Improving a nanobody against a bacterial Tail X family protein

The target is a bacterial Tail X family protein, possibly a single domain of it: MIIYTTKDGDMLDHICWKHYGTESAVPEVLEANPGLVDLGAVLEAGVEIILPEIATPEPDQGTSLWD

The starting binder is a nanobody, numbered sequentially along its chain, as is the target: QVQLVESGGGLVQAGGSLRLSCAVSGRTEDVFLVGWFRQAPGKEREFVATIIWRSGRALYADSVKGRFTISRDTAKNMVFLQMNSLKIEDTALYYCAVAEPREYVDVNNEGDWDYWGQGTQVTVSS

Co-folded model of the target and the binder:
């Protein structure tokens, strides 16, 4: 379980892309961080975001784009 | 630097409760997280719980969630671990730890924690 501290100008979808490899994790991160959605799309520095462990979808065939 | 002193360990019956304390001193402006780890004999040291110092937000290992509560007193620079419904498998040496501010902290990674206490023993008997 990761705690990320934002830099000025961070966006949650980009944070999820960098950490999880996908923006599809945004809803799960919002659920783990009450009130985060209210800070707007562009975040100031120093926001503490919990990045939960997310069950990885079972690999099918085409998910190795980042191997 | 940051110094940590644990207290409150002891012998307790299964199903019982115990409260651990961690006194944090020194450069307390460098404190981002305060947490608890534990090490049972023959096992690796494992994460138990942490609190984000500034916000008071807590995170727990799945094995203790719902039974343990971490809290802090910022005026006294103290962190507490209330342990309820104790099980024999909770028997371990419990360490307080501090992480300094950084961009990413993996709470389960001991290497991300900068300062450690000496530990306090918790023994749960049947």
């Amino acid at each position: 379980m990761i705690i990320y501290t934002t830099k000025d100008g961070d966006m949650l979808d980009h944070i999820c892309w960098k950490h999880y490899g996908t923006e599809s994790a945004v809803p799960e991160v919002l659920e783990a961080n009450p009130g985060l959605v209210d800070l707007g799309a562009v975040l100031e520095a120093g926001v503490e975001i919990i990045l939960p462990e997310i069950a990885t979808p079972e690999p099918d065939q085409g998910t190795s784009l980042w191997d | 630097q940051v110094q940590l002193v644990e207290s409150g360990g002891g012998l307790v019956q299964a199903g019982g409760s115990l409260r651990l304390s961690c006194a944090v001193s020194g450069r307390t402006e460098d404190v981002f997280l305060v947490g608890w780890f534990r090490q049972a004999p023959g096992k690796e040291r494992e994460f138990v719980a942490t609190i984000i110092w500034r916000s008071g937000r807590a995170l727990y290992a799945d094995s203790v969630k719902g039974r343990f509560t971490i809290s802090r007193d910022t005026a006294k620079n103290m962190v507490f671990l209330q342990m309820n419904s104790l099980k024999i498998e909770d028997t371990a040496l419990y360490y307080c730890a501090v992480a300094e501010p950084r961009e990413y902290v993996d709470v389960n990674n001991e290497g991300d924690w900068d300062y450690w206490g000496q530990g306090t023993q918790v023994t749960v008997s049947s």

Every structure and every change in binding described here is computed, and none is measured.

Is the mutation Tyr104→Trp, in the binder's CDR3 loop, worth making?

Result: Probably, yes. A gain in binding is predicted. Tyrosine rests against target Ile2 and Tyr4, while tryptophan keeps both and also reaches target His19 and Leu51. The larger ring plausibly helps by covering more of this largely nonpolar patch. Next door, binder Glu103 gains a hydrogen bond to target Tyr4. This candidate becomes the template, the best design so far and the basis for comparison.

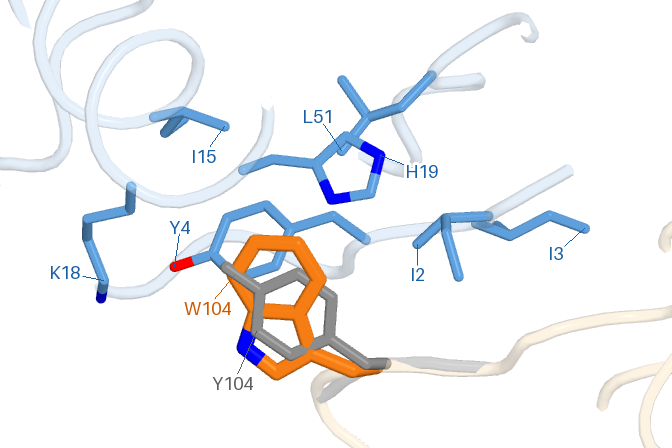
Tyr104→Trp, with the old side chain in gray, the new one in orange, and target residues including Ile2, Tyr4, His19 and Leu51 in blue. Throughout, dashed lines are the polar contacts of just the one model drawn; only those that persist from model to model count as bonds in the text.

Suppose we order the Asn108→Ser candidate. Should we expect it to bind better or worse than the template?

Result: Neither; predicted binding is about the same. Either side chain at this CDR3 position only grazes target Met1. Binder Trp104 picks up a contact with target Lys18, to no evident benefit, and the template stays.

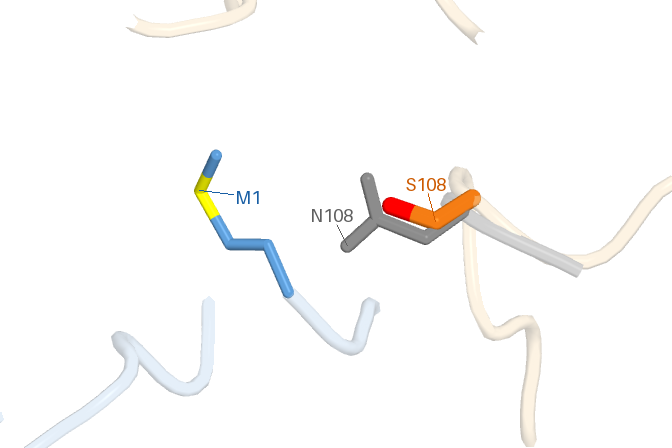
Asn108→Ser beside target Met1.

Is the Phe32→His/Arg54→Ser candidate worse at binding than the template?

Result: No, it is predicted to be equivalent. In CDR1, histidine gives up phenylalanine's contact with target Ile3 but adds a hydrogen bond to target Glu48. In CDR2, serine hydrogen-bonds to that same glutamate, replacing arginine's salt bridge to it and losing the bond to the target's Gly46 backbone. Gains and losses may cancel, or all may be small. Neither mutation is kept.

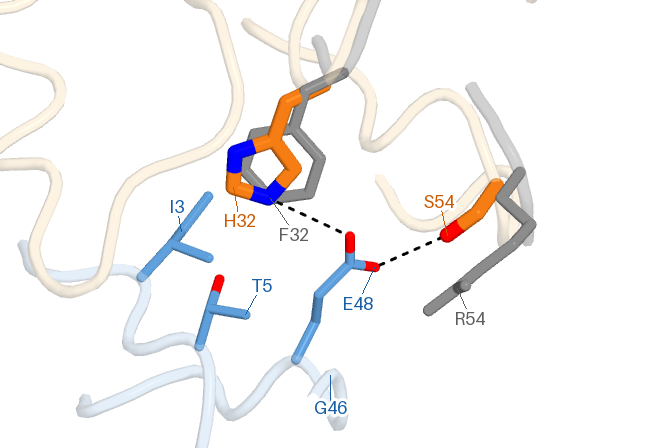
Phe32→His/Arg54→Ser with target Ile3, Thr5, Gly46 and Glu48.

Does Arg102→Ser/Asp106→Ile, in CDR3, reduce binding?

Result: Yes, predicted binding falls sharply. Before and after, binder position 102 only brushes target Thr5 and position 106 lies against target Ile2, so the contacts do not explain the loss. The template is unchanged.

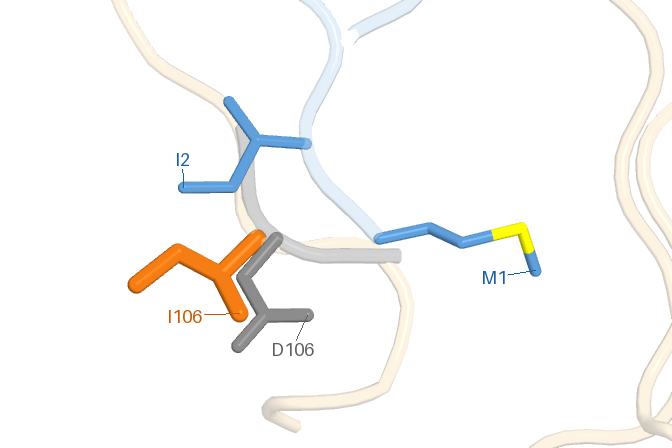
Asp106→Ile near target Met1 and Ile2.

What is your best estimate: does Ile52→Phe/Glu103→Thr strengthen, weaken or preserve binding?

Result: It weakens binding, by this prediction. In CDR2, phenylalanine extends isoleucine's contact with target Ile3 to Glu48 and Ile50, but binder Arg54 loses its bonds to target Gly46 and Glu48. Threonine keeps the backbone hydrogen bond with target Thr5, yet lacks glutamate's hydrogen bond to target Tyr4 and salt bridge with Lys7. Either mutation could be responsible, and both are dropped.

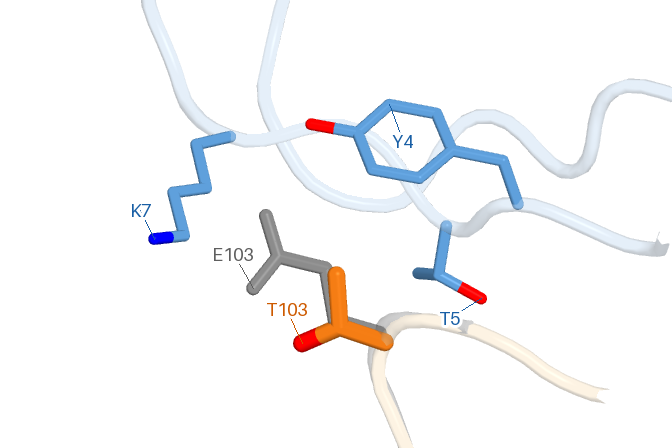
Glu103→Thr with target Tyr4, Thr5 and Lys7.

For binding, is Arg57→His/Glu103→Asn an upgrade or a downgrade?

Result: A predicted downgrade. Histidine in CDR2 still meets target Ile50 but loses arginine's hydrogen bonds to target Asn33 and the Ala32 backbone. Asparagine bonds to the backbone of target Thr5 while letting go of Tyr4 and Lys7. Both replacements may be too short to reach the old partners, and the template stands.

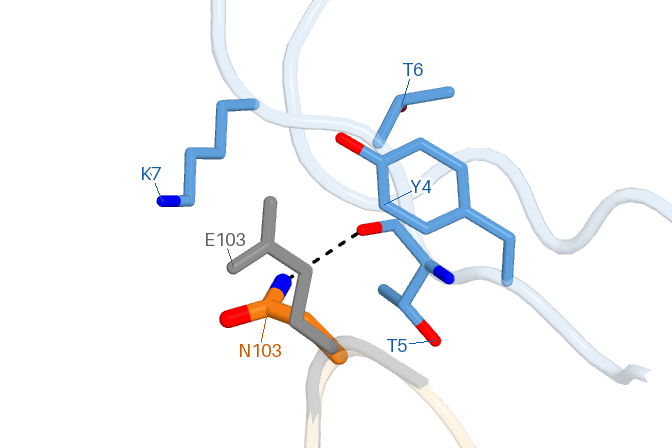
Glu103→Asn alongside target Tyr4, Thr5, Thr6 and Lys7.

Is Ile52→Ala, on its own, worth making?

Result: Probably not; binding is predicted to fall. Isoleucine sits against target Ile3, whereas alanine's methyl group merely skims target Glu48. A new hydrogen bond from binder Ser55 to that glutamate does not make up the difference, which suggests that the lost hydrophobic contact matters. Ile52 stays.

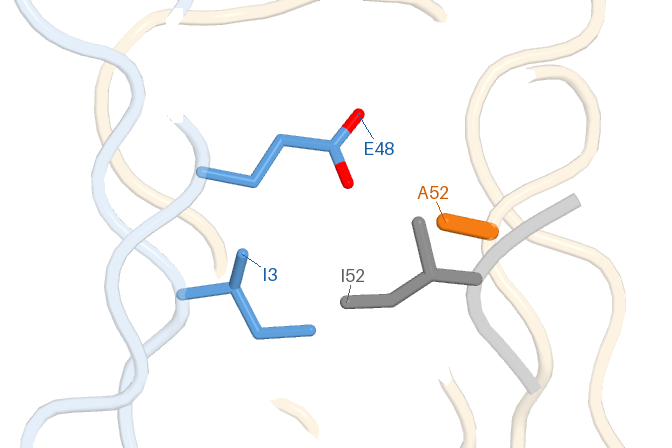
Ile52→Ala near target Ile3 and Glu48.

If we order Ile52→Arg/Trp104→Val, should it bind better or worse than the template?

Result: Much worse; predicted binding drops steeply. Arginine trades the contact with target Ile3 for a salt bridge with Glu48, while binder Arg54 loses its own bridge there and its bond to target Gly46. Valine cannot reach target His19 and Leu51 as tryptophan does, and binder Glu103 loses its hydrogen bond to target Tyr4. Thinner nonpolar packing at both sites is a likely cause. The candidate is set aside.

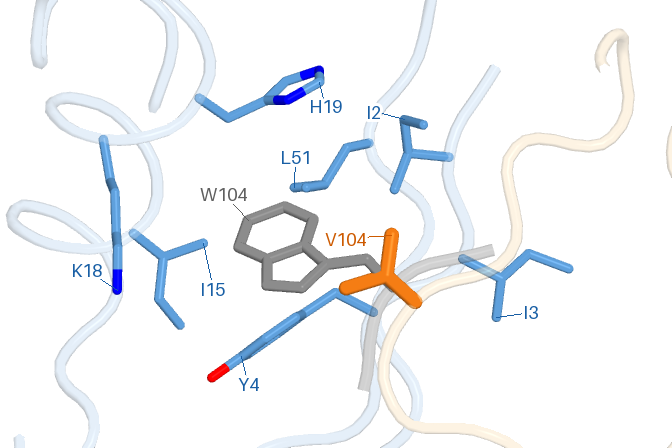
Trp104→Val among target Ile2, Tyr4, His19 and Leu51.

Is Ser55→Asp/Glu103→Ile worse at binding than the template?

Result: Yes, it is predicted to be worse. In CDR2, where serine hardly meets target Glu48, aspartate brings a negative charge close to another. Isoleucine cannot form glutamate's polar links to target Tyr4 and Lys7. Binder Arg57 also moves a hydrogen bond from the backbone of target Ala32 to that of Glu48. Repulsion and lost bonds may both contribute, and neither mutation is adopted.

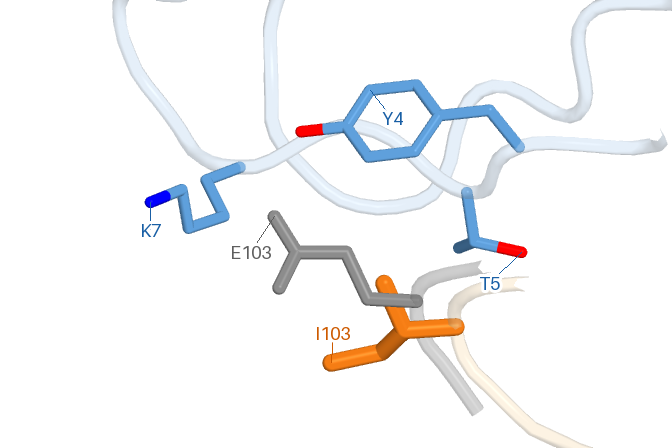
Glu103→Ile facing target Tyr4, Thr5 and Lys7.

Does Phe32→Tyr/Ser55→Met reduce binding?

Result: Yes, a large reduction is predicted. Tyrosine gains a hydrogen bond to target Thr5 and leaves Ile3, methionine settles against target Glu48, and binder Trp104 adds a contact with target Lys18. These contacts do not readily account for so large a loss. We keep the template.

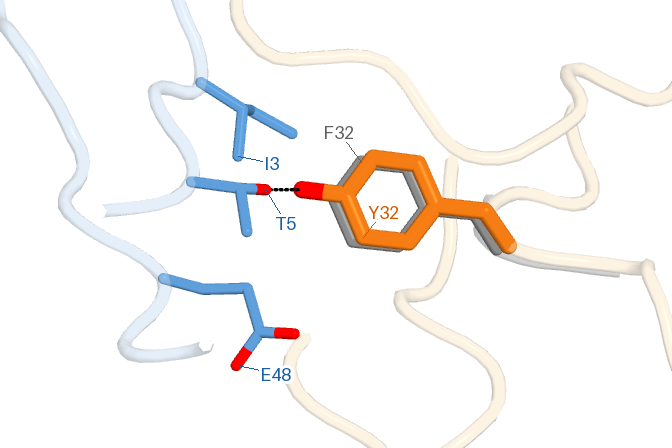
Phe32→Tyr with target Ile3, Thr5 and Glu48.

Would you estimate that Arg54→Ser/Asn108→Leu strengthens, weakens or preserves binding?

Result: It preserves binding, as modelled. Serine again offers a hydrogen bond to target Glu48 in place of arginine's salt bridge and its bond to target Gly46. Leucine, like asparagine, scarcely reaches target Met1. The salt bridge appears dispensable, but with nothing gained the template stays.

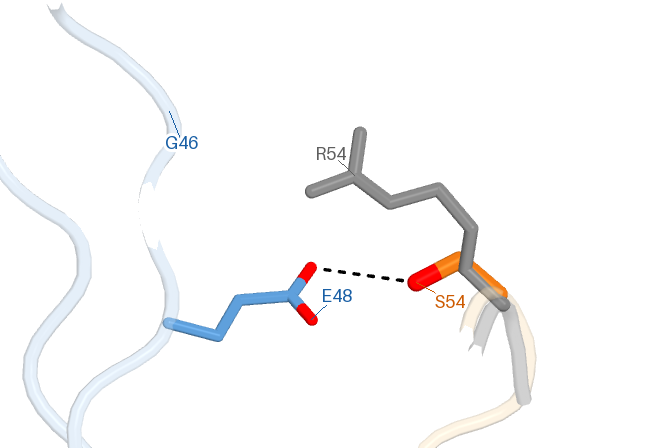
Arg54→Ser beside target Gly46 and Glu48.

Is Ile52→Leu an upgrade or a downgrade?

Result: Neither; the prediction is a sideways move. Leucine maintains the contact with target Ile3 and also leans on Glu48. Set beside the alanine result, this suggests that an aliphatic side chain of this size suits the site, with either branching pattern. The template retains isoleucine.

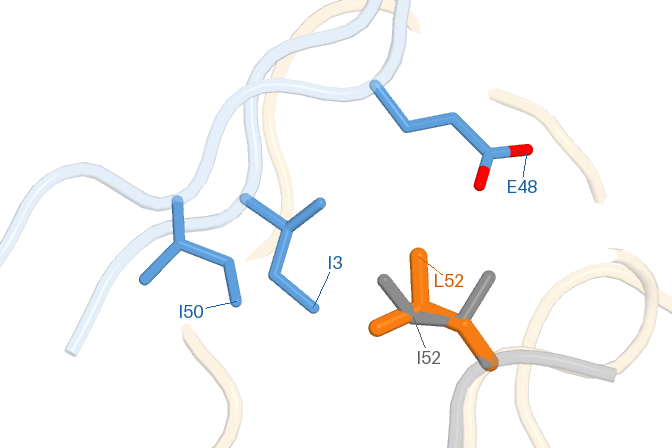
Ile52→Leu with target Ile3, Glu48 and Ile50.

Is Glu103→Gln/Trp113→Tyr, in CDR3, worth making?

Result: Probably, yes. Binding is predicted to improve. Glutamine loses the salt bridge with target Lys7 but still lies along that residue, and keeps the hydrogen bonds to target Tyr4 and the Thr5 backbone. A neutral amide may be cheaper to bury than a carboxylate of the same reach. Binder position 113 has no lasting target contact with either ring, though an indirect effect is possible. Both mutations enter the template.

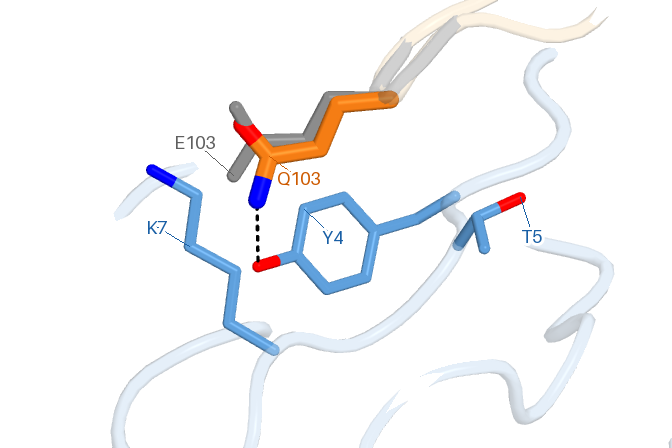
Glu103→Gln with target Tyr4, Thr5 and Lys7.

Suppose we order Leu59→Val, in CDR2. Should it bind better or worse than the template?

Result: Neither; computed binding is about the same. Leucine spans target Met1, Ile3 and Ile50, while the shorter valine touches only Met1. The lost contacts seem to count for little, and Leu59 remains.

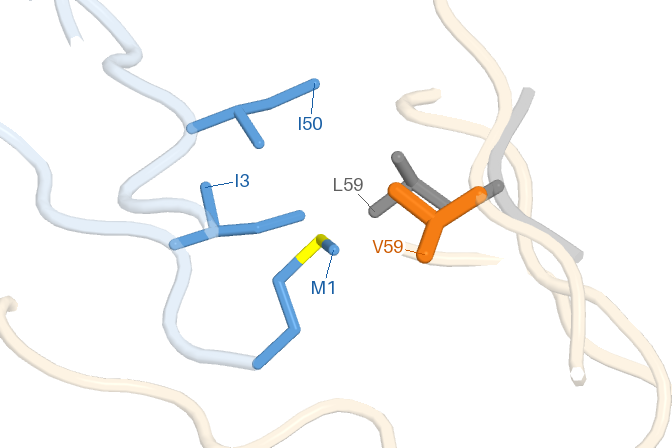
Leu59→Val near target Met1, Ile3 and Ile50.

Is Phe32→His/Leu33→Val, in CDR1, worse at binding than the template?

Result: No, it is predicted to be better. Histidine again exchanges contact with target Ile3 for a hydrogen bond to Glu48, while valine holds onto target Ile3 with less bulk than leucine. Binder Ile52 now also meets target Glu48, and binder Asn108 loses a hydrogen bond to the target's Met1 backbone. His32 brings no gain when paired with Ser54, so the benefit may depend on valine or on the combination. Both mutations join the template.

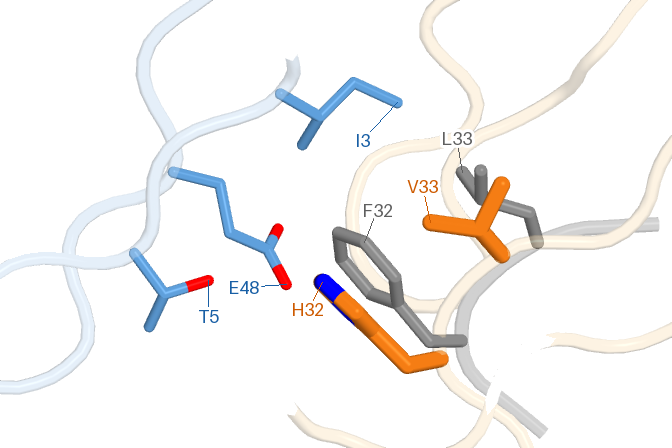
Phe32→His/Leu33→Val with target Ile3, Thr5 and Glu48.

Does Val33→Tyr/Ile52→Val reduce binding?

Result: Yes, and the predicted loss is large. Tyrosine still contacts target Ile3, but the shortened residue 52 nearly loses touch with target Ile3 and Glu48. Binder Asp106 gains a hydrogen bond to the target's Met1 backbone. Too much bulk at one position, too little at the other, or both could explain the result. The pair is discarded.

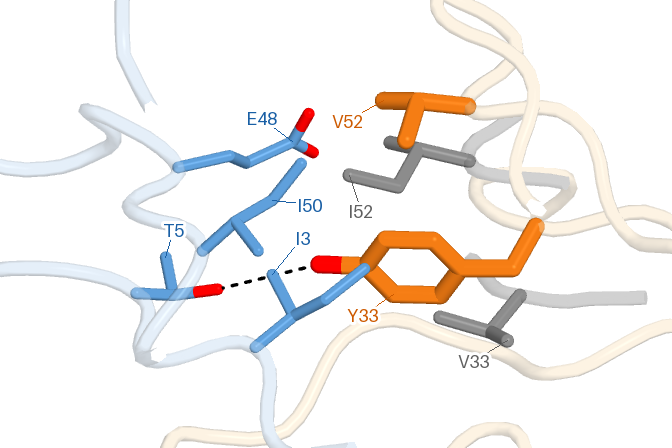
Val33→Tyr/Ile52→Val with target Ile3, Thr5, Glu48 and Ile50.

What is your estimate for Val33→Tyr/Asp106→Glu: stronger, weaker or unchanged binding?

Result: Far weaker, by this prediction. The mutated positions still meet target Ile3 and Ile2, respectively, and binder Phe47 and Asn108 even gain contacts with target Met1, so the contacts offer no explanation. Tyr33 is shared with the previous candidate, which makes its bulk a suspect, although it is not tested alone. The template holds.

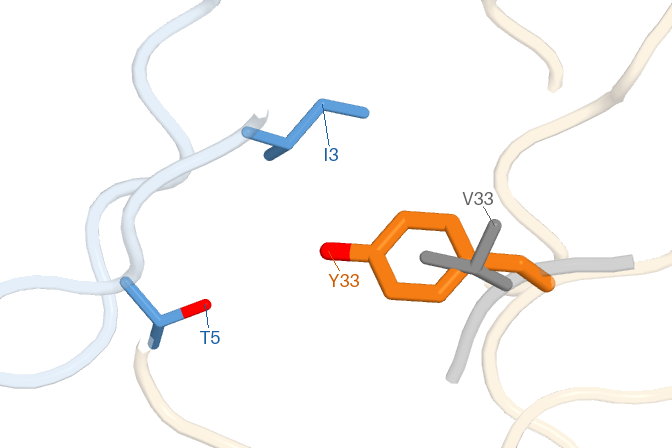
Val33→Tyr beside target Ile3 and Thr5.

Is Arg54→Ser/Gln103→Glu an upgrade or a downgrade?

Result: A downgrade in predicted binding. Serine reduces arginine's links with target Gly46 and Glu48 to a hydrogen bond with the latter, while glutamate restores the salt bridge with target Lys7. Since Ser54 is tolerated in other pairings, the returning charge at binder position 103 is the likelier cause. Neither mutation is kept.

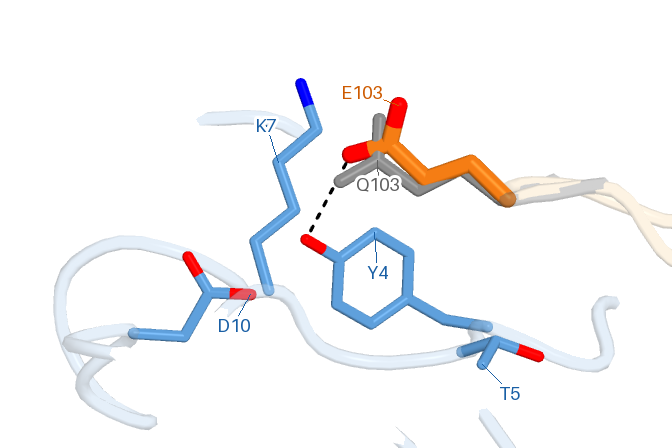
Gln103→Glu with target Tyr4, Thr5, Lys7 and Asp10.

Is Thr50→Ser, in CDR2, worth making?

Result: Not for binding; no change is expected. Threonine only grazes target Ile3 and serine makes no consistent contact, so there seems little to lose. The template keeps Thr50.

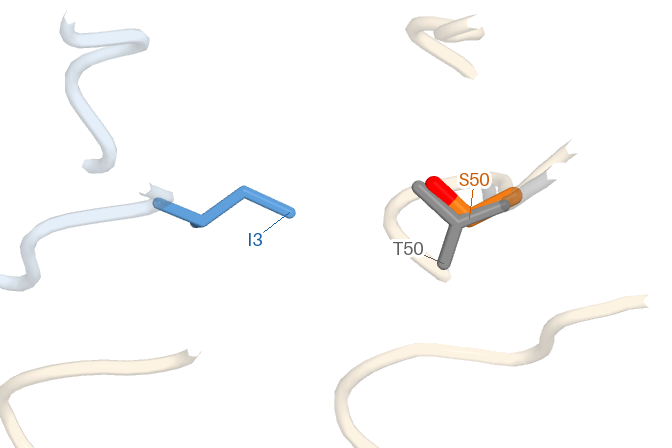
Thr50→Ser near target Ile3.

The best design overall carries Phe32→His/Leu33→Val/Glu103→Gln/Tyr104→Trp/Trp113→Tyr. It is predicted to bind far better than the starting nanobody, and its interface is modelled with confidence.

Its sequence is: QVQLVESGGGLVQAGGSLRLSCAVSGRTEDVHVVGWFRQAPGKEREFVATIIWRSGRALYADSVKGRFTISRDTAKNMVFLQMNSLKIEDTALYYCAVAEPRQWVDVNNEGDYDYWGQGTQVTVSS

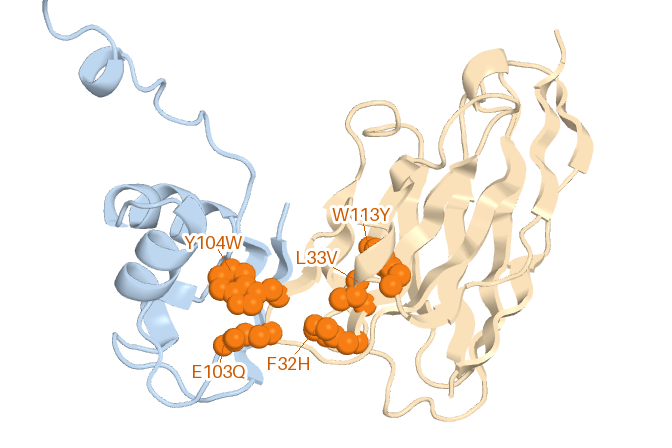
The whole final complex, with the target in pale blue, the binder in pale orange and the side chains that differ from the start as orange spheres.

What, then, does this target want from a binder? The predictions favor a CDR3 that runs along the target's first strand, with binder residues 103, 105 and 107 pairing backbone to backbone with target Thr5, Ile3 and Met1. At binder position 104 they favor a large aromatic, tryptophan, reaching from target Ile2 and Tyr4 across to His19 and Leu51. At 103 they appear to prefer glutamine, which is long and polar but uncharged.

Around target Ile3, the predictions favor aliphatic side chains of moderate size: isoleucine or leucine at binder position 52, and valine at 33, accompanied by a histidine at 32 that bonds to target Glu48. Binder Arg57 and Asp106 are sensible to retain, though the evidence comes only from paired mutations. Binder positions 50, 54, 59 and 108 tolerate the replacements tried.

The predictions disfavor shrinking binder residue 52. Less certainly, because these mutations come in pairs, they disfavor phenylalanine or arginine there, tyrosine at 32 or 33, aspartate or methionine at 55, shorter side chains at 103 and a small one at 104. An added contact or salt bridge is, by itself, no assurance of better predicted binding.